The patch of the target that this binder covers is built mostly from β-strands. Greasy side chains run through its middle, lysines are scattered among them, and a short stretch of helix at one side carries both acidic and basic residues. A binder here has to bury oil against oil while finding partners for the charges around it. The target is a Rieske 2Fe-2S domain-containing protein from Fulvivirga; domains of this family hold an iron-sulfur cluster and typically serve in electron transfer. The binder is a minibinder of 88 residues. Every structure and every outcome described here was computed, and none was measured in a laboratory.

Target sequence: MKWVKIFNSLNEAKERMANKTPIKITVGNKVLCGVRINDNLHVSTNKCPHSGAALNEGRVNHLNEIICPLHSYRFNLLDGREANSQCADLEIFPVRIKEDGVYLAL

Starting design: GVEVYAITIGDPVAVSIVDPDGEVLAGFDVAKDSAAEIVRTVARLAGISPDEALELILRLMREVMDDLEEYREAERRFRERYERDKNQ

This is the structural model for those sequences.
């Protein structure tokens, strides 16, 4: 497991990531999707498992699921499970919030 | 040896230096932290000259930025900050 530091603090994350609004995160050759829900950060692959569409162009609903912009598949941000079990699960990457920074596992 | 990553979250926001065991040795906010400190730390941990570290950081930023014009502006600002700060 390899860690990278993506923010110097949770406050920086709040400045850079609007609440419940997906954003693209690029680390080396990996393209990921980040969502902040209050003080929690969720990171997944950016490629929708069904269609390959960019999840950072989707939206987050009232159930805290990320919704693919192309075919509206819904993925749980905690475990990546698709709501109707009709496609592969979304890969979730661990995030660790510490006093000295915010860290992402690759 | 160590690995150096650039990370974008919308814009280039971080540089992270990671040891072979996968642990973070150092991490920096490109916009807020001293450019001279970033370059010197990369140089020391990677065992390269400051000039080589500067060019490595810029190359890594280019690899994670999609828009060439945005990259060229980020490059220009980082070089200017480095030249300004390296004498501190």
């Amino acid at each position: 497991m390899k860690w990278v530091k993506i923010f110097n603090s949770l406050n920086e994350a709040k400045e850079r990531m609007a609440n419940k609004t997906p954003i693209k995160i690029t680390v080396g050759n990996k393209v990921l999707c980040g969502v902040r829900i209050n003080d929690n950060l969720h990171v997944s692959t950016n490629k929708c498992p069904h269609s390959g569409a960019a999840l950072n162009e989707g939206r987050v609903n009232h159930l805290n699921e990320i919704i693919c912009p192309l075919h509206s598949y819904r993925f749980n941000l905690l475990d990546g499970r698709e709501a109707n079990s009709q496609c592969a699960d979304l890969e979730i990457f661990p995030v660790r919030i510490k006093e000295d920074g915010v860290y992402l596992a690759l | 040896g160590v690995e150096v990553y650039a990370i974008t979250i919308g814009d280039p926001v971080a540089v992270s230096i990671v040891d072979p065991d996968g642990e973070v040795l150092a991490g920096f906010d490109v916009a807020k932290d001293s450019a001279a400190e970033i370059v010197r730390t990369v140089a020391r941990l990677a065992g390269i000259s400051p000039d080589e570290a500067l060019e490595l950081i810029l190359r890594l930023m280019r690899e994670v930025m999609d828009d060439l014009e945005e990259y060229r502006e980020a490059e220009r600002r980082f070089r200017e900050r480095y030249e300004r700060d390296k004498n501190q």

In the starting model, the binder's first strand did much of the work. Its I9 sat among the target's I6, F7, I23 and I25, its I7 rested on V27, and its Y5 lay over V4 and V27 while hydrogen-bonding to K2. The backbone of T8 paired with the backbone of the target's T26. Around this core, binder E3 formed a salt bridge (an attraction between opposite charges) with K2, D29 formed one with R16, K32 with E15, and D66 with K24. From a helix, V64 touched T26 and G28, and from a loop, V24 covered W3, V4 and Y103. Each candidate below was built on the running best, which at first was this starting design.

The first candidate carried I7→V/I9→L/F28→Y, and it was a far poorer predicted binder than the starting design, which stayed the running best. I7 and I9 had both been buried against the target's hydrophobic strands, while F28 had only grazed N8. The model could not settle on a placement for the variant, so its new contacts are unknown. With three mutations made together, none can be singled out.

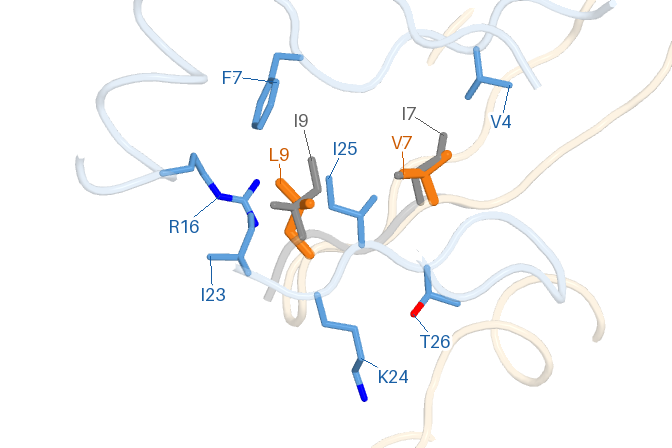
I7→V and I9→L on the binder, with old side chains in gray, new ones in orange, and target residues including F7, I23 and I25 in blue. In every panel, a dashed line is a polar contact in that particular model; a bond that most other predictions lack is treated as absent in the text.

Next came I7→V alone, and predicted affinity again fell steeply, so I7 was kept. In the running best, I7 lay against the target's V27. Valine is also hydrophobic but slightly smaller, so it probably fills less space there. That is a small change for so large a drop, and with no reliable placement for the variant, the contacts do not explain its size.

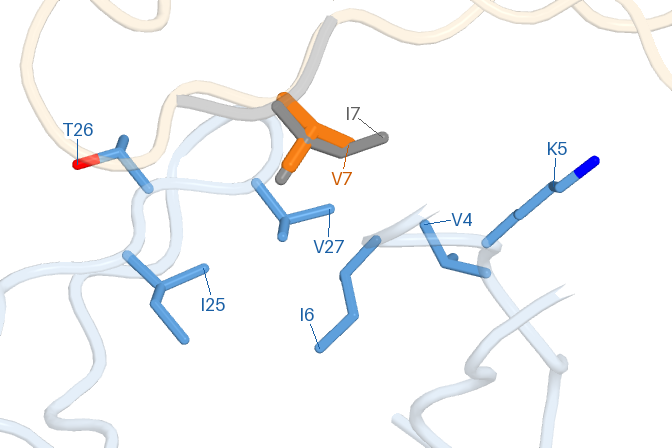
The I7→V mutation beside the target's V27, T26 and V4.

The following candidate tested D29→P, which was expected to reduce affinity greatly; the running best did not change. D29 sits on the binder's third strand, where it paired with the target's R16 but also lay near E12, a residue of the same charge. Proline is uncharged and cannot replace the attraction to R16, a likely part of the loss. It is also a poor fit for most strands. The model gave no dependable position for this variant.

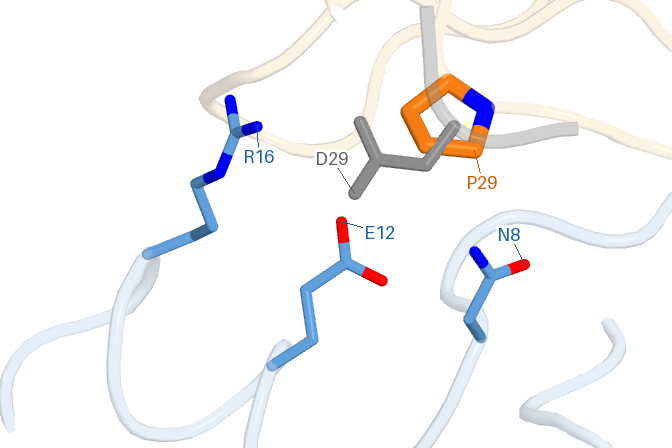
D29→P laid onto the earlier design's position, near the target's E12, R16 and N8.

Y5→F was tried next, and it underperformed the running best in silico by a wide margin, so Y5 remained. The tyrosine had combined two roles, resting on the target's V4 and V27 and hydrogen-bonding to K2. Phenylalanine keeps the aromatic ring but lacks the hydroxyl, so the lost polar contact with K2 may have contributed. How the variant would sit on the target was left unresolved.

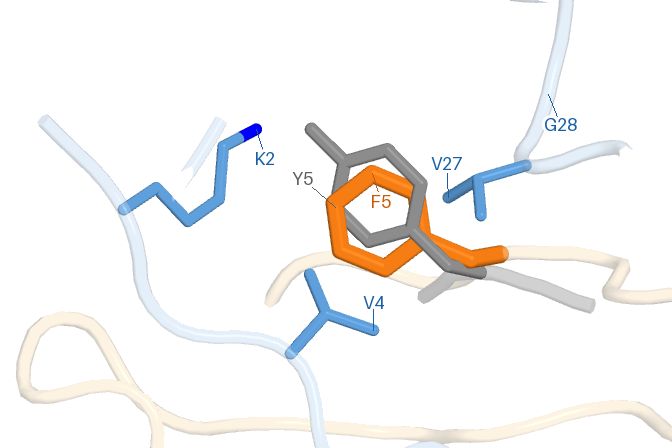
Y5→F on the binder's first strand, with the target's K2, V4 and V27.

Another candidate carried T8→R, and its predicted affinity was higher, a plain gain that made it the new running best. The backbone pairing with the target's T26 survived, as it does not depend on the side chain. The binder shifted on the surface: the backbone of I9 gained a hydrogen bond to R16, and the backbone of G10 gained one with the backbone of K24. In exchange, Y5 lost its hydrogen bond to K2 and its contact with V27, and S16 no longer touched V4. The extra backbone bonds may account for the gain, though the arginine side chain itself had no recorded contact to explain it.

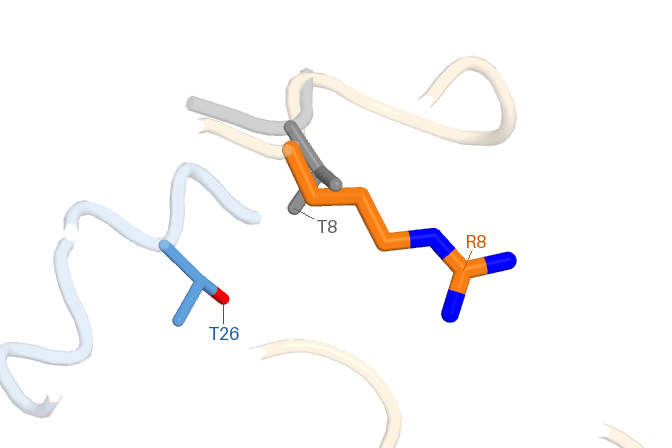
T8→R on the binder, next to the target's T26.

With R8 now in place, E3→F/A6→V/E63→M was tested, and it was a much poorer predicted binder, so none of the three was carried forward. Phenylalanine at position 3 cannot form the salt bridge that E3 made with the target's K2, and it merely brushed that residue. The backbone bond between A6 and G28 disappeared, and M63 kept E63's contact with G28 but not the one with N29. D66 also lost its salt bridge with K24. Y5 gained contacts with V27 and L106, and S16 regained V4, but these did not make up the difference. The shares of the three mutations cannot be separated.

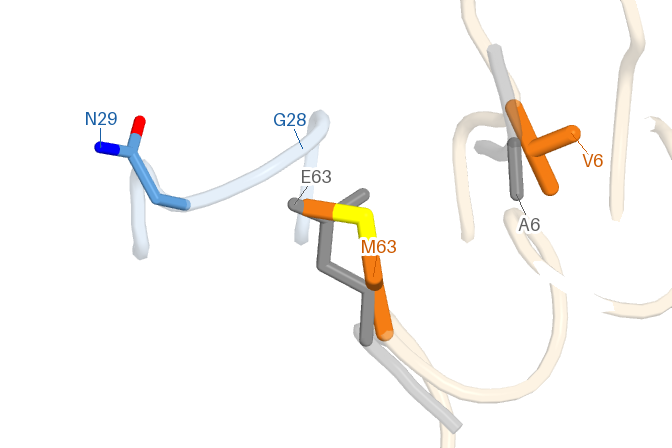
A6→V and E63→M on the binder, near the target's G28 and N29.

I9→L then went in by itself, and predicted affinity was far lower; the running best kept its isoleucine. I9 had been packed against the target's I6, F7 and I25, with its backbone bonded to R16. Leucine is equally greasy and the same size but branches differently, so the shape of the side chain may matter here. That remains a guess, because the model offered no trustworthy placement to compare.

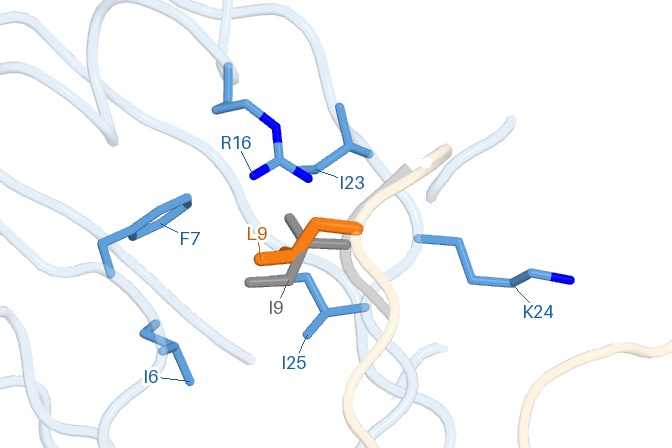
I9→L among the target's I6, F7, I23 and I25.

The next candidate combined R8→P/I9→V/P12→V, and it was expected to reduce affinity severely, leaving the running best as it was. R8 held the backbone pairing with the target's T26, I9 filled the hydrophobic area around I6, F7 and I25, and P12 only skimmed R16. Proline has no backbone N–H to offer, which could have disturbed the pairing at position 8. No firm placement emerged, and the three effects cannot be told apart.

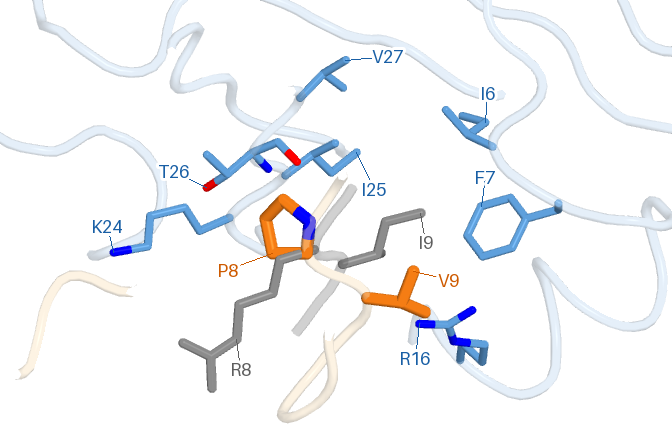
R8→P and I9→V laid onto the earlier design's position, near the target's T26, I25 and F7.

A6→H/R8→V/E63→G followed, and this set also fell far short of the running best in silico, so it was dropped. A6 and R8 had each paired through their backbones, with the target's G28 and T26 respectively, and E63 had rested on G28 and N29. Glycine has no side chain with which to keep E63's contact, one possible cost among three. Where the variant would dock was uncertain.

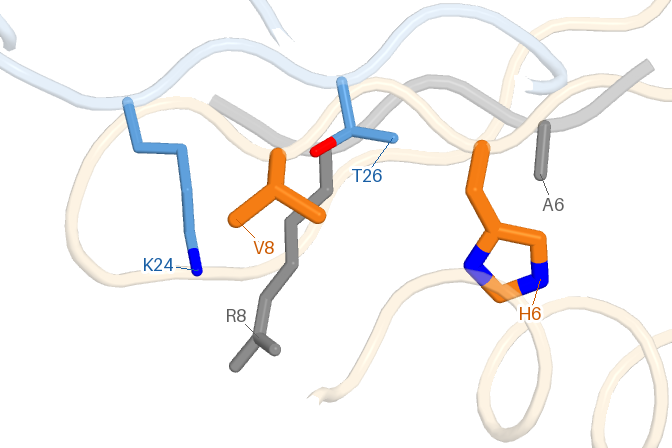
A6→H and R8→V on the binder's first strand, with the target's K24 and T26.

A change on the third helix came next, Y71→F, and predicted affinity was essentially unchanged; the running best kept Y71. Neither the tyrosine nor the phenylalanine had a lasting contact with the target. Removing a hydroxyl that touches nothing across the interface would be expected to matter little, and that fits the result.

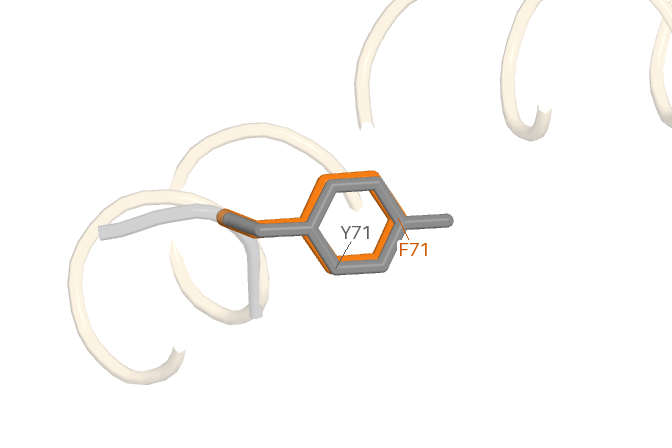
Y71→F on the binder's third helix, where no target residue is close enough to be drawn.

The candidate with V64→A was a far poorer predicted binder, and V64 stayed. In the running best, this helix residue packed against the target's T26 and G28. Alanine is smaller; it lost G28 and only grazed T26, so the lost packing is a reasonable explanation. A new contact between E3 and K2 did not compensate.

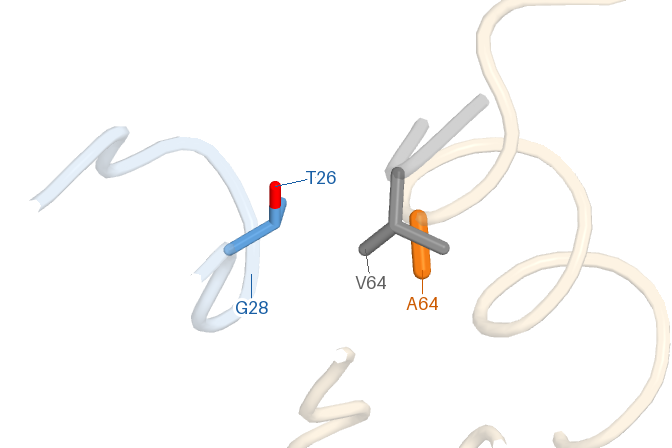
V64→A on the binder's second helix, facing the target's T26 and G28.

At the same position, V64→L was tried, and predicted affinity dropped just as heavily in kind, so the valine was retained. The larger leucine still packed on the target's T26 but no longer on G28, while Y5 recovered its hydrogen bond to K2. Added bulk may simply fit poorly in this spot, though one missing contact seems a thin explanation for so large a fall.

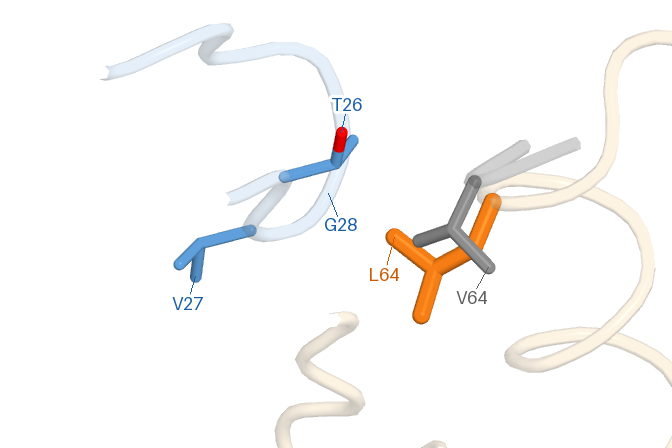
V64→L on the binder, with the target's T26, V27 and G28.

E3→A/I9→L/G10→S was the next combination, and it greatly underperformed the running best, which was left untouched. E3 had been paired with the target's K2, I9 packed among hydrophobic residues, and G10 bonded through its backbone to K24. Alanine carries no charge to attract K2, which may be part of the cost. I9→L had already done badly alone, but this candidate does not show what the other two contributed, and the model was unsure of its placement.

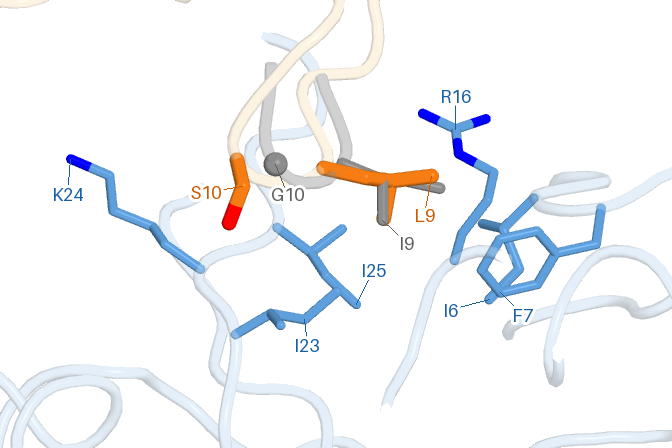
I9→L and G10→S on the binder, near the target's F7, I23, K24 and R16.

Another triple, Y5→H/G10→M/V64→T, was expected to reduce affinity drastically, so the running best held. Y5 had covered the target's V4, G10 had made its backbone bond with K24, and V64 had packed on T26 and G28. Threonine is close to valine in size but more polar, perhaps a drawback in a packing role. The model found no convincing arrangement, and the mutations cannot be judged separately.

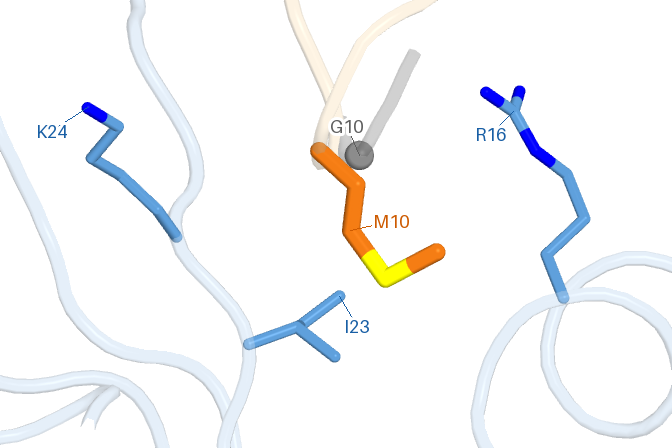
G10→M on the binder, with the target's R16, I23 and K24.

E3→K/I7→T/R8→H was then tested, and its predicted affinity was far lower; all three original residues were kept. E3 had formed its salt bridge with the target's K2, I7 had rested on V27, and R8 had paired with T26 through its backbone. Lysine at position 3 would place a positive charge near another positive charge, a likely source of repulsion. The others may have cost as much, and the variant's placement was too uncertain to say.

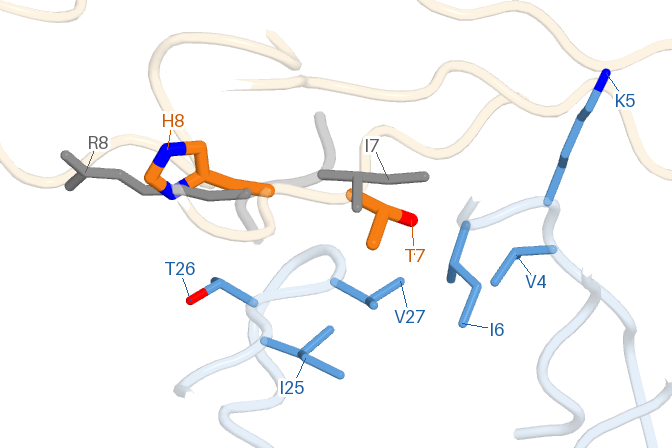
I7→T and R8→H on the binder, near the target's V27, T26 and I25.

I9→Q changed one residue, and the result was a drastically poorer predicted binder, so I9 remained. The isoleucine had been buried against the target's I6, F7 and I25. Glutamine is polar, and placing it in such greasy surroundings would probably be costly. The model could not say with confidence how this version would bind.

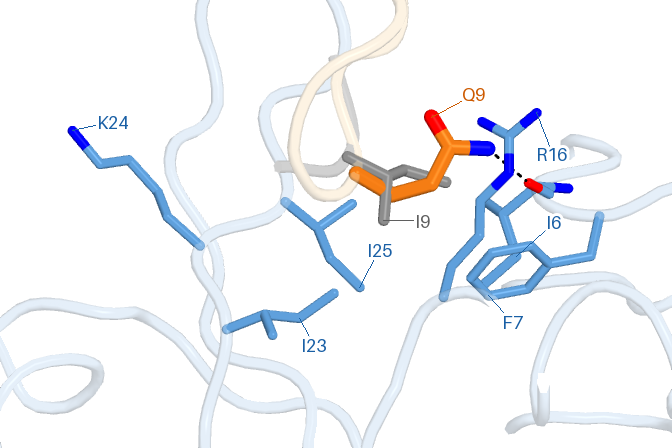
I9→Q among the target's I6, F7, I23 and I25.

V64→I was next, and it too was far behind the running best in silico, so the valine stayed once more. Isoleucine is only slightly larger than valine and equally hydrophobic. It kept the contact with the target's T26 and lost the one with G28. The spot may have little room for extra size, but the contacts alone do not account for a drop this large.

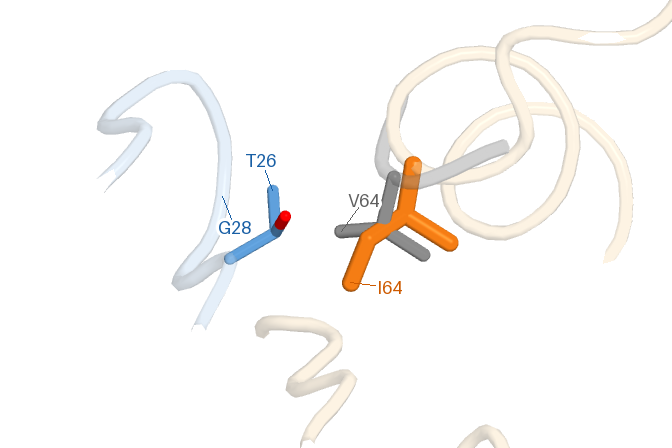
V64→I on the binder, against the target's T26 and G28.

The following candidate carried R8→S, and predicted affinity fell far below that of the running best, which kept its arginine. The only recorded contact at this position was R8's backbone pairing with the target's T26. Serine is much smaller and has no charge, so something about the long, positive side chain seems to help, but no contact shows what. The variant had no reliable placement.

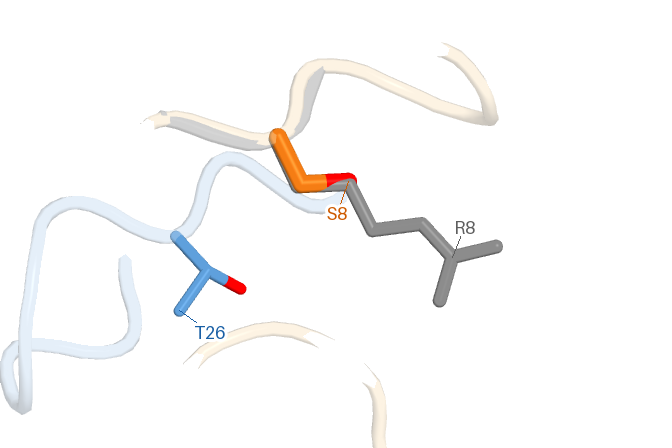
R8→S on the binder, beside the target's T26.

P12→Y/D29→S/E70→D was tested as a set, and it outperformed the running best in silico by a large margin, becoming the new running best. P12 had barely met the target's R16. Y12 packed on I6, F7, E12 and R16, and its side chain hydrogen-bonded to E12 and to the backbone of I6. D29 had no lasting contact by this stage, whereas S29 hydrogen-bonded to E12. Position 70 touched nothing before or after.

The binder also shifted. Y5 regained V27, I7 reached I6 and I9 reached I23, while I9 lost I6 and its backbone bond to R16, and A6 lost its backbone bond with G28. The many new contacts of the large, partly polar tyrosine are a likely source of the gain, but the three mutations were never separated.

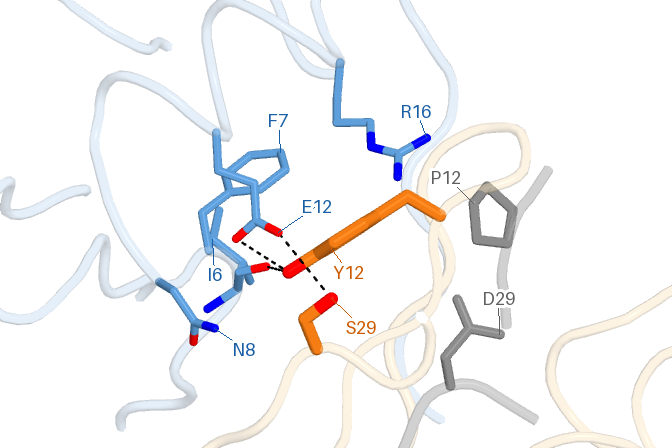
P12→Y and D29→S on the binder, facing the target's I6, F7, E12 and R16.

That candidate was the best overall, and it was a far better predicted binder than the starting design. It differs from the start by T8→R, P12→Y, D29→S and E70→D.

Final design: GVEVYAIRIGDYVAVSIVDPDGEVLAGFSVAKDSAAEIVRTVARLAGISPDEALELILRLMREVMDDLEDYREAERRFRERYERDKNQ

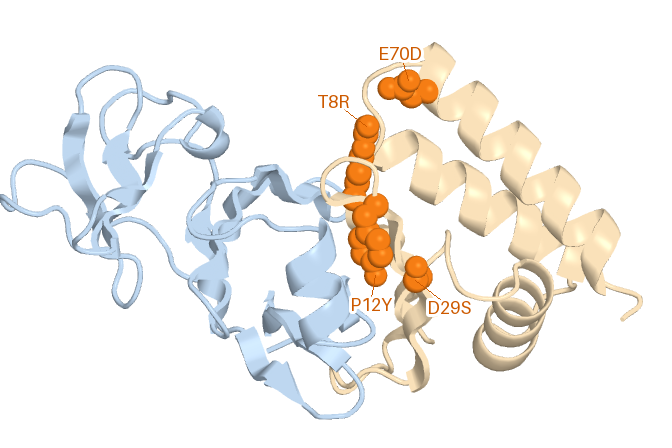
The whole final complex, with the target in pale blue, the binder in pale orange, and the side chains that differ from the start as orange spheres.

For this target, the predictions favor a binder whose first strand keeps a precise hydrophobic face. Position 9 carries the center of it, against the target's F7, I23 and I25, and isoleucine is the favored residue: leucine and glutamine each failed alone, and valine did no better in a combination. Position 7 also favors isoleucine, since even valine was costly. Position 5 favors tyrosine, whose ring covers V4 and V27 and whose hydroxyl can meet K2, although that hydrogen bond came and went between models.

At position 64, facing T26, valine is favored. Alanine, leucine and isoleucine were each much worse alone, so both smaller and larger side chains look risky. The contact with G28 cannot be the whole story, because the final design does without it.

Position 8 favors arginine over threonine and serine, for reasons the contacts leave open. Position 12 appears to want a large aromatic side chain with a polar group, able to cover I6 and F7 and bond with E12. At position 29, a small polar residue looks suitable near E12, and proline is best avoided. The support for Y12 and S29 comes from a single combined candidate, so each still needs a test of its own.

Charge deserves attention at the rim. An acidic residue at position 3 suits K2, and neutral or positive replacements appeared only in failing combinations, which makes this advice sensible but unproven. D66 opposite K24, and K32 opposite E12 and E15, follow the same logic, though neither was varied. Position 71, away from the interface, tolerated its one change and seems a poor place to look for gains in affinity.